# An antibody Fv against ribosomal protein bS6

A loop tyrosine, with a lysine as its next neighbour, marks the site examined here on the small ribosomal subunit protein bS6 from Deferribacterales. In the starting antibody Fv, the light chain lay against this loop, while the heavy chain reached across the target's strands. All effects on binding came from computed assessments of predicted structures, and neither was measured.

Target sequence: MRVYETLFIVKPDLSQEDANKVFEQFKELIVKHNGKILHEEVWGKKTLAYKIQKFSEGYYFLINFEAEADFPKELERRFRLNESVIRFIVIKIDGKKFKLRNQPKKEETTPEEPKETVEEAKNEE

Starting design: VH: EVQLVQSGAEVKKPGSSVKVSCKASGGTSRFLLISWVRQAPGQGLEWMGVILIVYGKPNYAQKFQGRVTITADESTSTAYMELSSLRSEDTAVYYCARGEFFIPEVDSWGQGTLVTVSS VL: NFMLTQPHSVSESPGKTVTISCTRSSGSIDDNWVQWYQQRPGSAPTTVIYEDNKRPSGVPDRFSGSIDSSSNSASLTISGLKTEDEADYYCQSFDESTEAVVFGGGTKLTVL

Co-folded model of the target and the binder:
Amino acid sequence: MRVYETLFIVKPDLSQEDANKVFEQFKELIVKHNGKILHEEVWGKKTLAYKIQKFSEGYYFLINFEAEADFPKELERRFRLNESVIRFIVIKIDGKKFKLRNQPKKEETTPEEPKETVEEAKNEE
Amino acid sequence: EVQLVQSGAEVKKPGSSVKVSCKASGGTSRFLLISWVRQAPGQGLEWMGVILIVYGKPNYAQKFQGRVTITADESTSTAYMELSSLRSEDTAVYYCARGEFFIPEVDSWGQGTLVTVSS
Amino acid sequence: NFMLTQPHSVSESPGKTVTISCTRSSGSIDDNWVQWYQQRPGSAPTTVIYEDNKRPSGVPDRFSGSIDSSSNSASLTISGLKTEDEADYYCQSFDESTEAVVFGGGTKLTVL
Repeated sequence: MRVYETLFIVKPDLSQEDANKVFEQFKELIVKHNGKILHEEVWGKKTLAYKIQKFSEGYYFLINFEAEADFPKELERRFRLNESVIRFIVIKIDGKKFKLRNQPKKEETTPEEPKETVEEAKNEE
Repeated sequence: EVQLVQSGAEVKKPGSSVKVSCKASGGTSRFLLISWVRQAPGQGLEWMGVILIVYGKPNYAQKFQGRVTITADESTSTAYMELSSLRSEDTAVYYCARGEFFIPEVDSWGQGTLVTVSS
Repeated sequence: NFMLTQPHSVSESPGKTVTISCTRSSGSIDDNWVQWYQQRPGSAPTTVIYEDNKRPSGVPDRFSGSIDSSSNSASLTISGLKTEDEADYYCQSFDESTEAVVFGGGTKLTVL
């Protein structure tokens, strides 16, 4: 039983509702394979670090989960098959580091809740 | 703010190898990427490869395949670049630079590590 | 893999405007973002333009970036040149197919 983290990106040309359905499908997949959801985050539509399939943005979803050691390969295979998922990564993490990283920290200006104030970038004014 | 601190300058003989470290401090991202870029005296920037610290899987520029090894120690948030079979043309400043996997954010650069290869 | 070609050097007088080109050899310049870095002698590079035309906080608005799809190139434009702008400038893009960073060869800007 090991702790994992996945971050994956869904195509931006879906509605938020349809992107959320993709998110729910993958959470269900984890549970069906005897995994346990520990934490989840919906970051909304964000600008990509670099363009992927000519898209400049995508819907970001993060899941921390427990699963058997052979499940991450199946999760990655299912990500590759889903046409709505444009990028993903699955990482084995230390359970202690998971707890530390998920403790809320104020002053992390990152509450630049990435989804609401993206237009405050100076270059865009 | 995240800072990248590199190991100190080194003088090496041809045929040997060098291992440069790059420690990220103040980082909160689980998806920290460290790239290695070198610059020979009077020359341009040359990308060598990248590693995702937590995953430990590097990607190398084709020019350096077989001579460069990039590794990471997640527990210390440190990346390492080892260059083997050193030649005089490997004399350069070696930089690490921070990126974020899938997240557009401010890049930062380490201070550089001068590696001098001389007989 | 593609290459990014920059002029080796450019020069211009204080107060004038200079444009540094960055031409992509294959595929489209629009396939990914172009960044621009400034490097003063003895220093690490710093970002002056990201995502084609955006400026990081602290970079003066006289620095601008642009893309010309018809010539398959990016440009860095510096208006109101100051002597402190004398530096090397590098464009950079990303090759999605190989997941590789690609730098241009660099341009030495002299302010005379």

Residues were numbered sequentially along each chain. Each round mutated the working design, meaning the best so far, and was compared with it.

## The CDR3 loops

Round 1 combined heavy-chain F to P at position 102 with light-chain F to Y at position 94. F102 had rested against target I9, Y60 and R87, its backbone hydrogen-bonded to Y60, and F94 had touched target Y50. The pair was computed to be strongly unfavorable. Y94 still met Y50, but P102 lost Y60. Proline lacks an amide hydrogen and restricts the backbone, which may explain the loss, although neither mutation was tested alone.

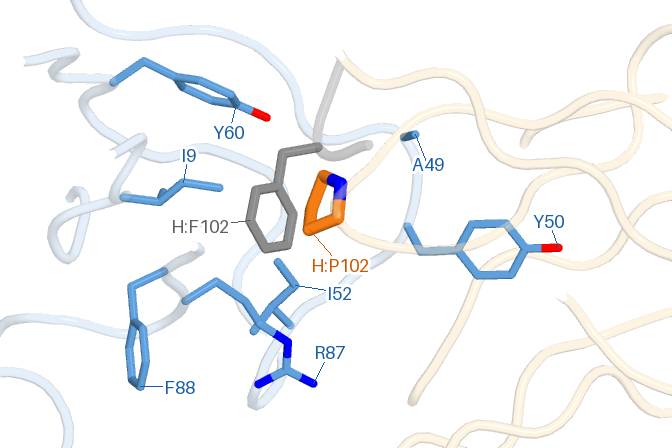
Heavy-chain F to P at position 102, with the old side chain gray, the new one orange, and target residues including I9, Y60 and R87 blue. The close-ups each come from a single predicted structure, whose polar contacts are dashed; the text follows the consensus of the predictions, so the two can differ.

In round 2, heavy-chain F to Y at position 101 altered a ring that lay on target I89. Predicted binding was essentially unchanged, and the starting design was retained. The tyrosine met target L7 in a shifted pose, apparently trading one hydrophobic contact for another.

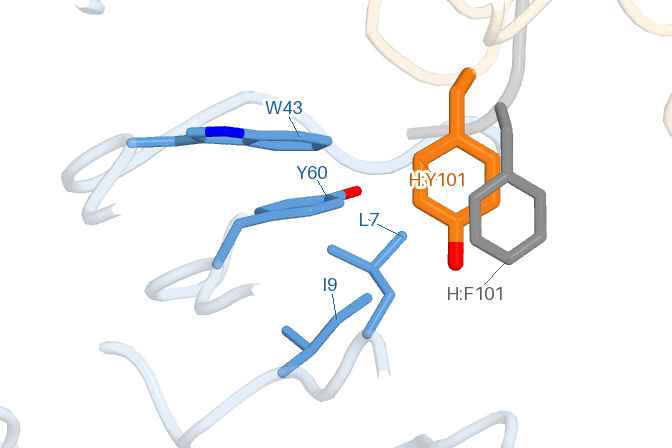
Heavy-chain F to Y at position 101 near target L7, I9, W43 and Y60, with the old binder overlaid on the new pose.

Round 3 made heavy-chain G to Q at position 99, where glycine had no persistent target contact. The mutation was predicted to boost binding and was carried forward. Glutamine only grazed target A49, but heavy-chain Y55, F101 and F102 gained contacts with target E5, Y60 and K46, respectively. The benefit probably came through this repositioning.

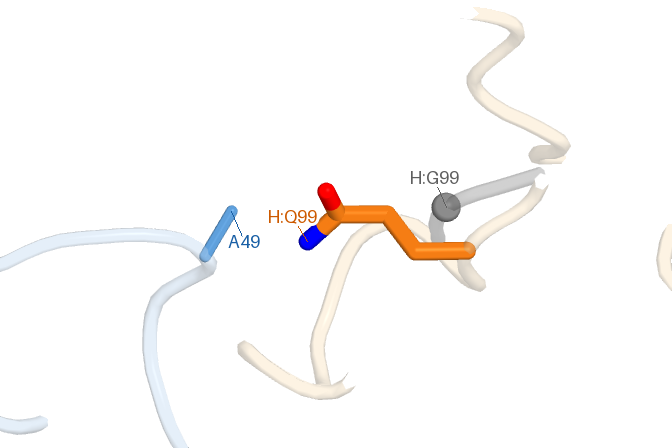
Heavy-chain G to Q at position 99 near target A49, with the old binder overlaid on the new pose.

Light-chain E to Q at position 96 followed in round 4. The glutamate had leaned on target I52 and hydrogen-bonded to the backbone of Q53. The variant underperformed in silico and was dropped. Glutamine merely brushed target K51, I52 and Q53, suggesting that a charged carboxylate was the better partner for this stretch of backbone.

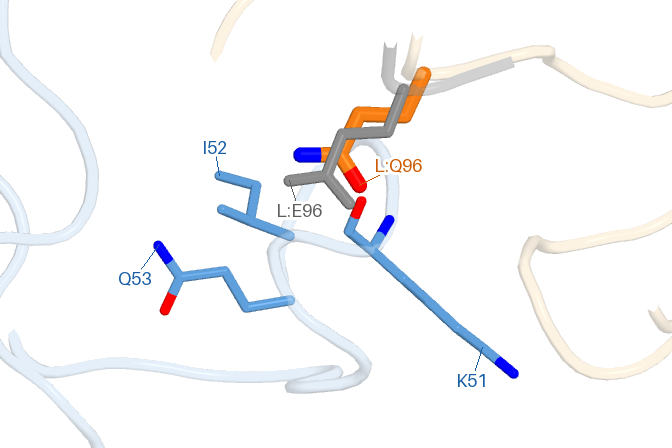
Light-chain E to Q at position 96 beside target K51, I52 and Q53.

Round 5 introduced heavy-chain P to R at position 104, replacing a proline that touched target A49. The effect was computed to be neutral, so proline stayed. Arginine kept that contact and hydrogen-bonded to the A49 backbone, but heavy-chain Y55 lost target E5 and I89, perhaps cancelling the gain.

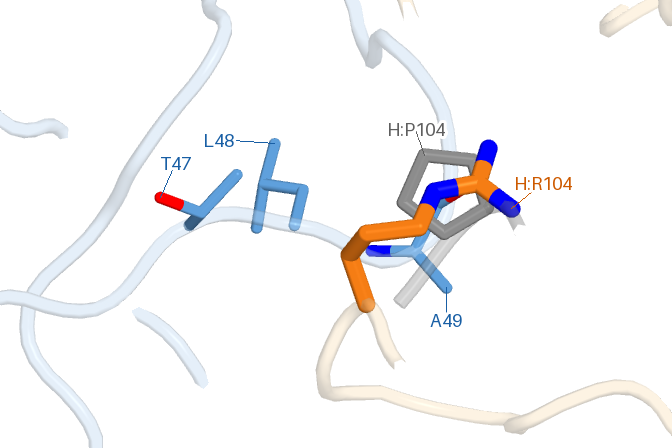
Heavy-chain P to R at position 104 near target T47, L48 and A49, with the old binder overlaid on the new pose.

In round 6, heavy-chain I to G at position 103 removed a side chain that by then had no stable target partner. This variant was predicted to bind more tightly and became the working design. G103 formed a backbone-to-backbone hydrogen bond with target L48, and heavy-chain Q99 bonded to the backbone of target A49. Glycine's small size and flexibility plausibly let the main chains approach each other.

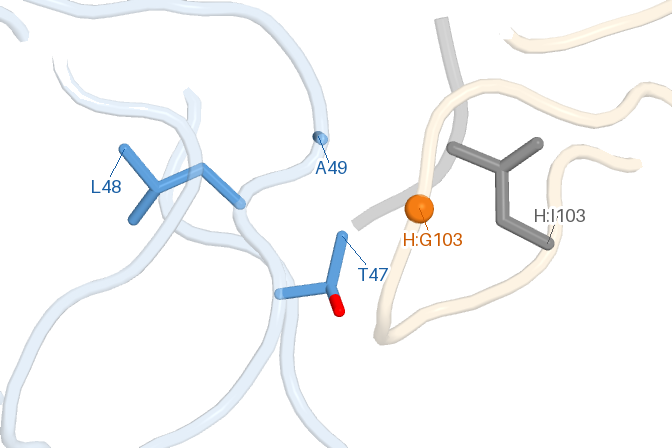
Heavy-chain I to G at position 103 beside target T47, L48 and A49.

Round 7 tested heavy-chain F to T at position 102, whose ring now sat against target W43, K46 and Y60. It performed about equally in silico and was not adopted. Threonine reached the same residues, and heavy-chain F101 regained target Y60, so an aromatic ring at 102 seemed dispensable.

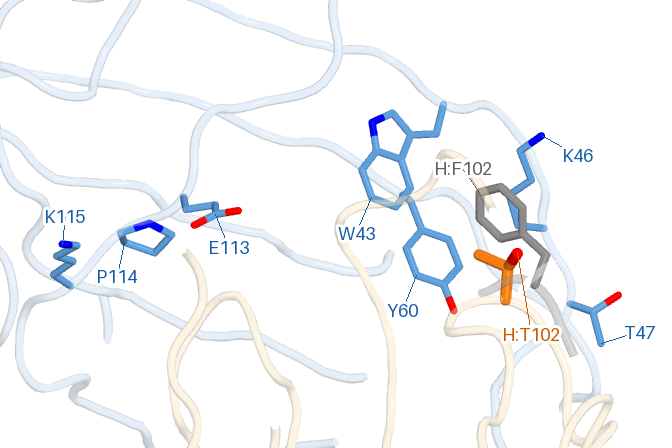
Heavy-chain F to T at position 102 with target residues including W43, K46 and Y60.

Round 8 made heavy-chain P to N at position 104, where proline now only skimmed target L48 and A49. The mutation was predicted to diminish binding. Asparagine touched them just as lightly, but heavy-chain Q99 and G103 lost their hydrogen bonds to the target backbone. Proline may have braced the loop beside the new glycine; arginine had been tolerated before that glycine arrived, and had made its own hydrogen bond.

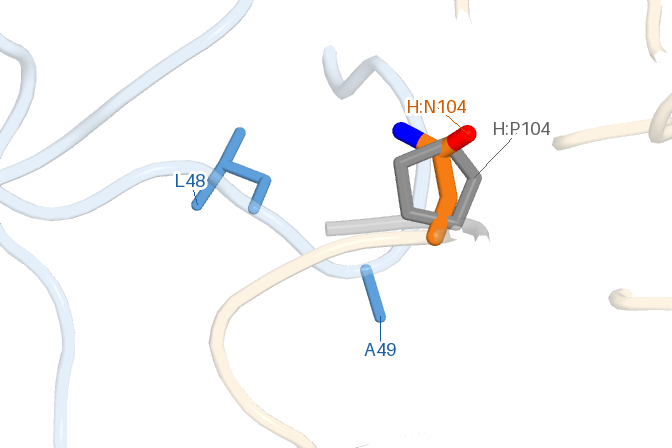
Heavy-chain P to N at position 104 beside target L48 and A49.

In round 9, heavy-chain F to W at position 102 enlarged the ring facing target W43, K46 and Y60. This was computed to be unfavorable. Tryptophan kept only K46, and the hydrogen bonds from heavy-chain Q99 and G103 again disappeared. The indole was probably too bulky for a space that accepted phenylalanine or threonine.

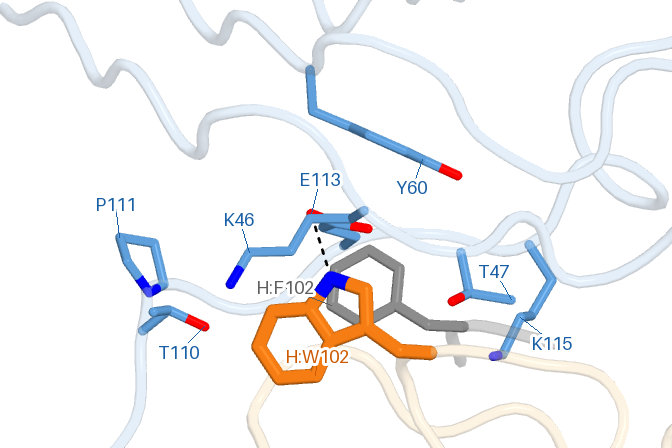
Heavy-chain F to W at position 102 with target residues including K46, T47 and Y60.

## The light chain at target Y50 and K51

Round 10 introduced light-chain N to Y at position 32. The asparagine had nestled against target Y50 and K51 and hydrogen-bonded to the K51 backbone. The variant was predicted to bind far more weakly. It could not be placed reliably on the target, so its contacts were unknown, but a large ring would be unlikely to reproduce the short amide's bond.

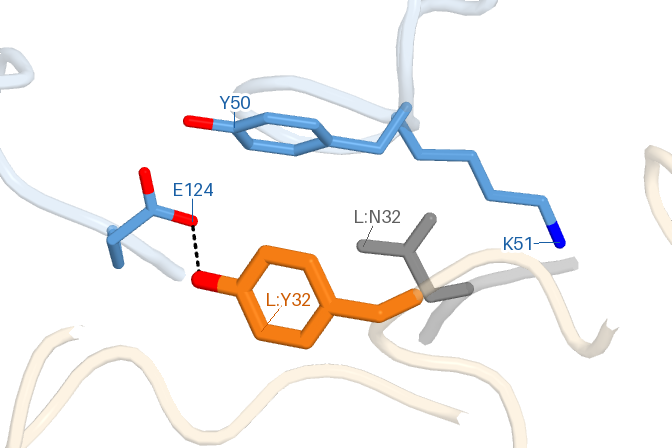
Light-chain N to Y at position 32 with target Y50, K51 and E124.

Round 11 replaced the same partner of target Y50 and K51, this time by light-chain N to H at position 32. It underperformed severely in silico, again leaving the complex uncertain. Histidine is smaller than tyrosine and can form hydrogen bonds, so the result suggested a need for asparagine's particular reach and shape.

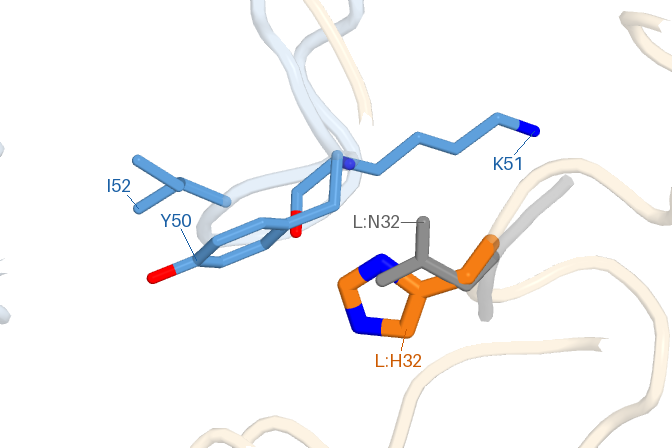
Light-chain N to H at position 32 near target Y50, K51 and I52, with the variant overlaid on the earlier design's pose.

In round 12, light-chain W to V at position 33 changed a framework residue spanning target T47, L48, Y50, K51 and S56. The mutation was predicted to diminish binding sharply. No dependable arrangement of the complex emerged; presumably valine could not cover the stretch of target that the broad, flat indole had.

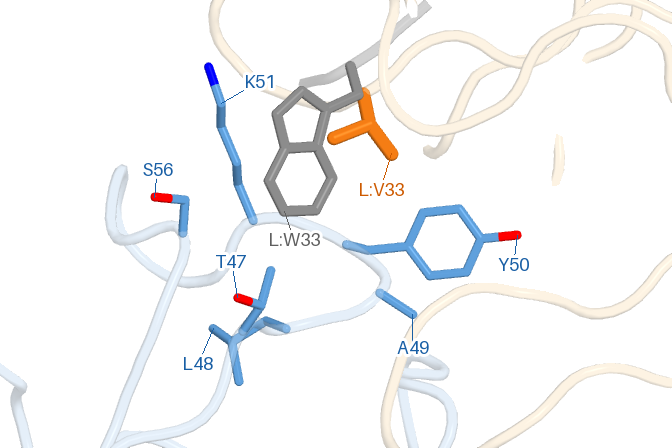
Light-chain W to V at position 33 with target residues including T47, L48, Y50, K51 and S56.

## The heavy chain at the strands and C-terminal tail

Round 13 paired heavy-chain F to Y at position 101 with heavy-chain F to T at position 102. F101 had been touching target W43 and T117, and F102 target W43, K46 and Y60. The double variant outperformed the working design in silico, and both mutations were carried forward. Y101 settled against target L7, Y60 and E116 and hydrogen-bonded to R87, while T102 kept its predecessor's partners. Light-chain E96 gained a salt bridge to target K122, although heavy-chain Q99 and G103 lost their hydrogen bonds.

Each mutation had been neutral alone, so the smaller threonine may have given tyrosine room to settle. Tyrosine had been tested only in the starting design, however, and the intervening mutations may also have mattered.

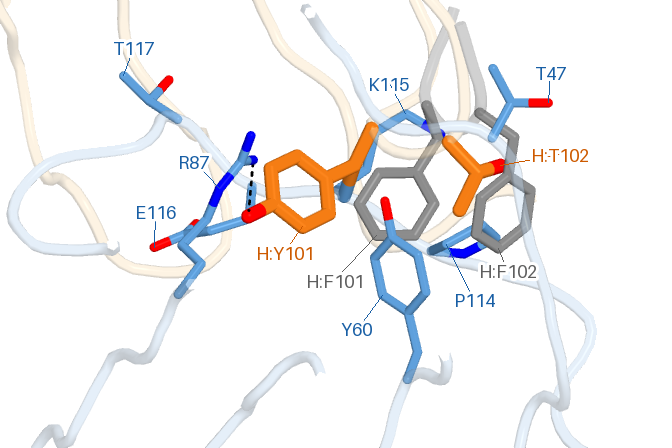
Heavy-chain F to Y at position 101 and F to T at position 102 with target residues including Y60, R87 and E116.

Round 14 made heavy-chain I to V at position 53, which had no lasting contact with the target. Predicted binding hardly moved, and isoleucine was retained. Valine likewise found no partner. The hydrogen bond to target R87 and the salt bridge to target K122 both vanished, suggesting that neither was essential.

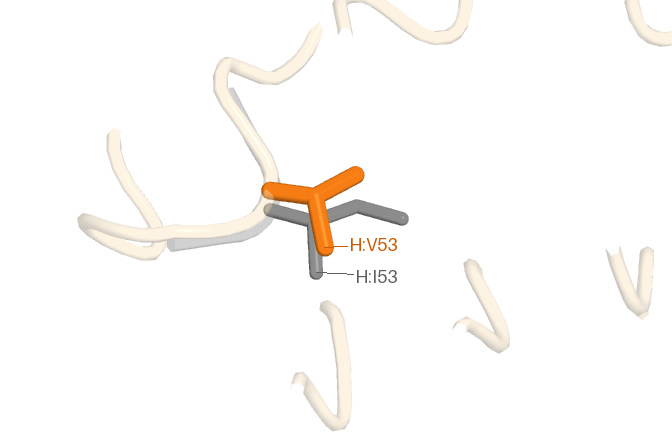
Heavy-chain I to V at position 53, with no target residue close enough to be drawn.

In round 15, heavy-chain F to S at position 31 replaced a ring lying among target L7, W43 and L62 on the strands and E113, P114 and K115 in the tail. The change was computed to be unfavorable. Serine held no consistent contact and the pose shifted, probably because a small polar group could not fill this largely hydrophobic space.

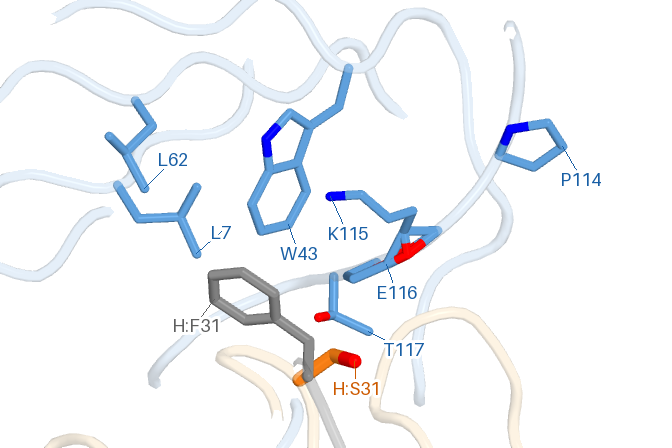
Heavy-chain F to S at position 31 with target residues including L7, W43, L62 and P114.

Round 16 exchanged that same ring between strands and tail through heavy-chain F to N at position 31. The variant was predicted to bind more weakly. Asparagine retained only target W43, which, like the serine result, pointed to a need for broad nonpolar surface.

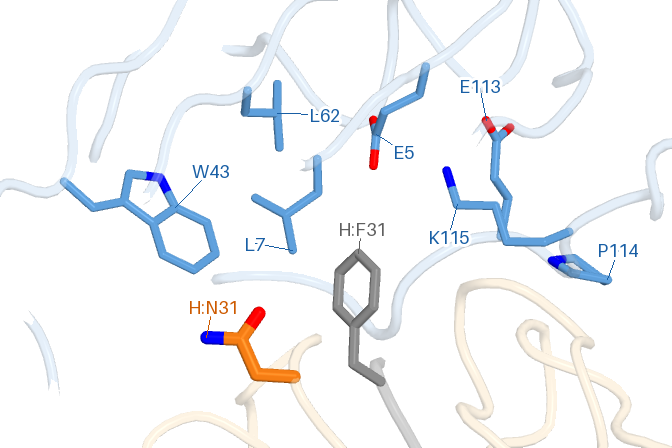
Heavy-chain F to N at position 31 with target residues including L7, W43, L62 and K115.

Round 17 tested heavy-chain R to Y at position 30. The arginine had contacted target E113 and R101, despite sharing the latter's positive charge. The mutation was computed to be highly unfavorable. Tyrosine stayed against R101 and hydrogen-bonded to target E5, but no longer met E113. Losing a positive charge near the acidic tail may have mattered, though the contacts did not explain so large an effect.

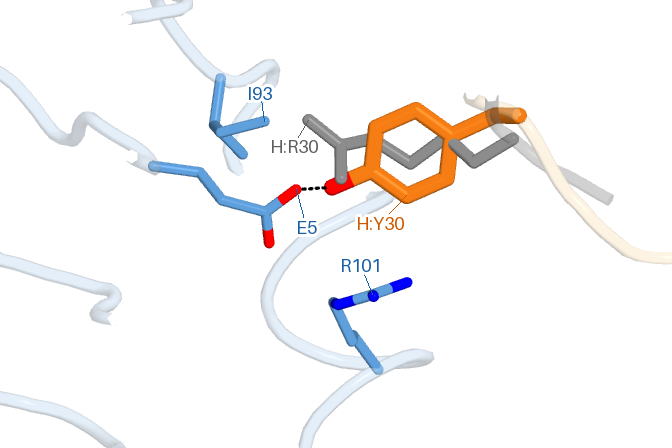
Heavy-chain R to Y at position 30 near target E5, I93 and R101, with the old binder overlaid on the new pose.

## The interface as a whole

The best design was that of round 13, carrying heavy-chain Q99, Y101, T102 and G103. Its interface was modelled with confidence, and it was predicted to bind far more tightly than the start.

Final design: VH: EVQLVQSGAEVKKPGSSVKVSCKASGGTSRFLLISWVRQAPGQGLEWMGVILIVYGKPNYAQKFQGRVTITADESTSTAYMELSSLRSEDTAVYYCARQEYTGPEVDSWGQGTLVTVSS VL: NFMLTQPHSVSESPGKTVTISCTRSSGSIDDNWVQWYQQRPGSAPTTVIYEDNKRPSGVPDRFSGSIDSSSNSASLTISGLKTEDEADYYCQSFDESTEAVVFGGGTKLTVL

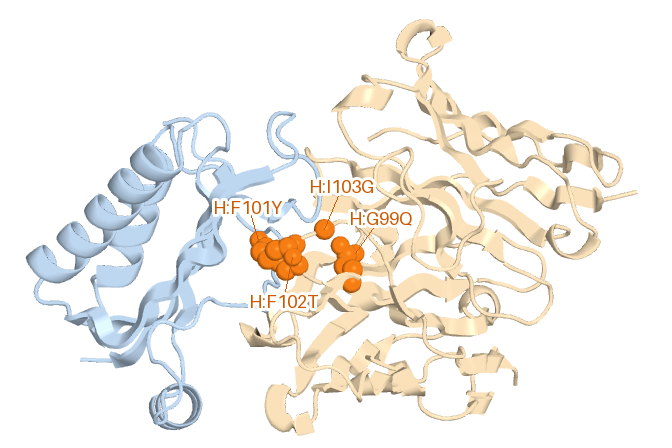
The final complex, with the target pale blue, the binder pale orange and side chains that differ from the start shown as orange spheres.

Along the target's Y50 loop, the predictions favored a short amide at light-chain 32, a broad aromatic at light-chain 33 and a carboxylate at light-chain 96. Across the strands and tail, they favored arginine at heavy-chain 30 and a hydrophobic ring at heavy-chain 31. In the heavy-chain CDR3, they preferred glutamine at 99, tyrosine at 101 together with threonine at 102, and glycine at 103, with proline retained at 104.

They argued against rings at light-chain 32, a small side chain at light-chain 33 and loss of the charge at light-chain 96. On the heavy chain, they disfavored tyrosine at 30, small polar residues at 31, asparagine at 104, and tryptophan or, less certainly, proline at 102.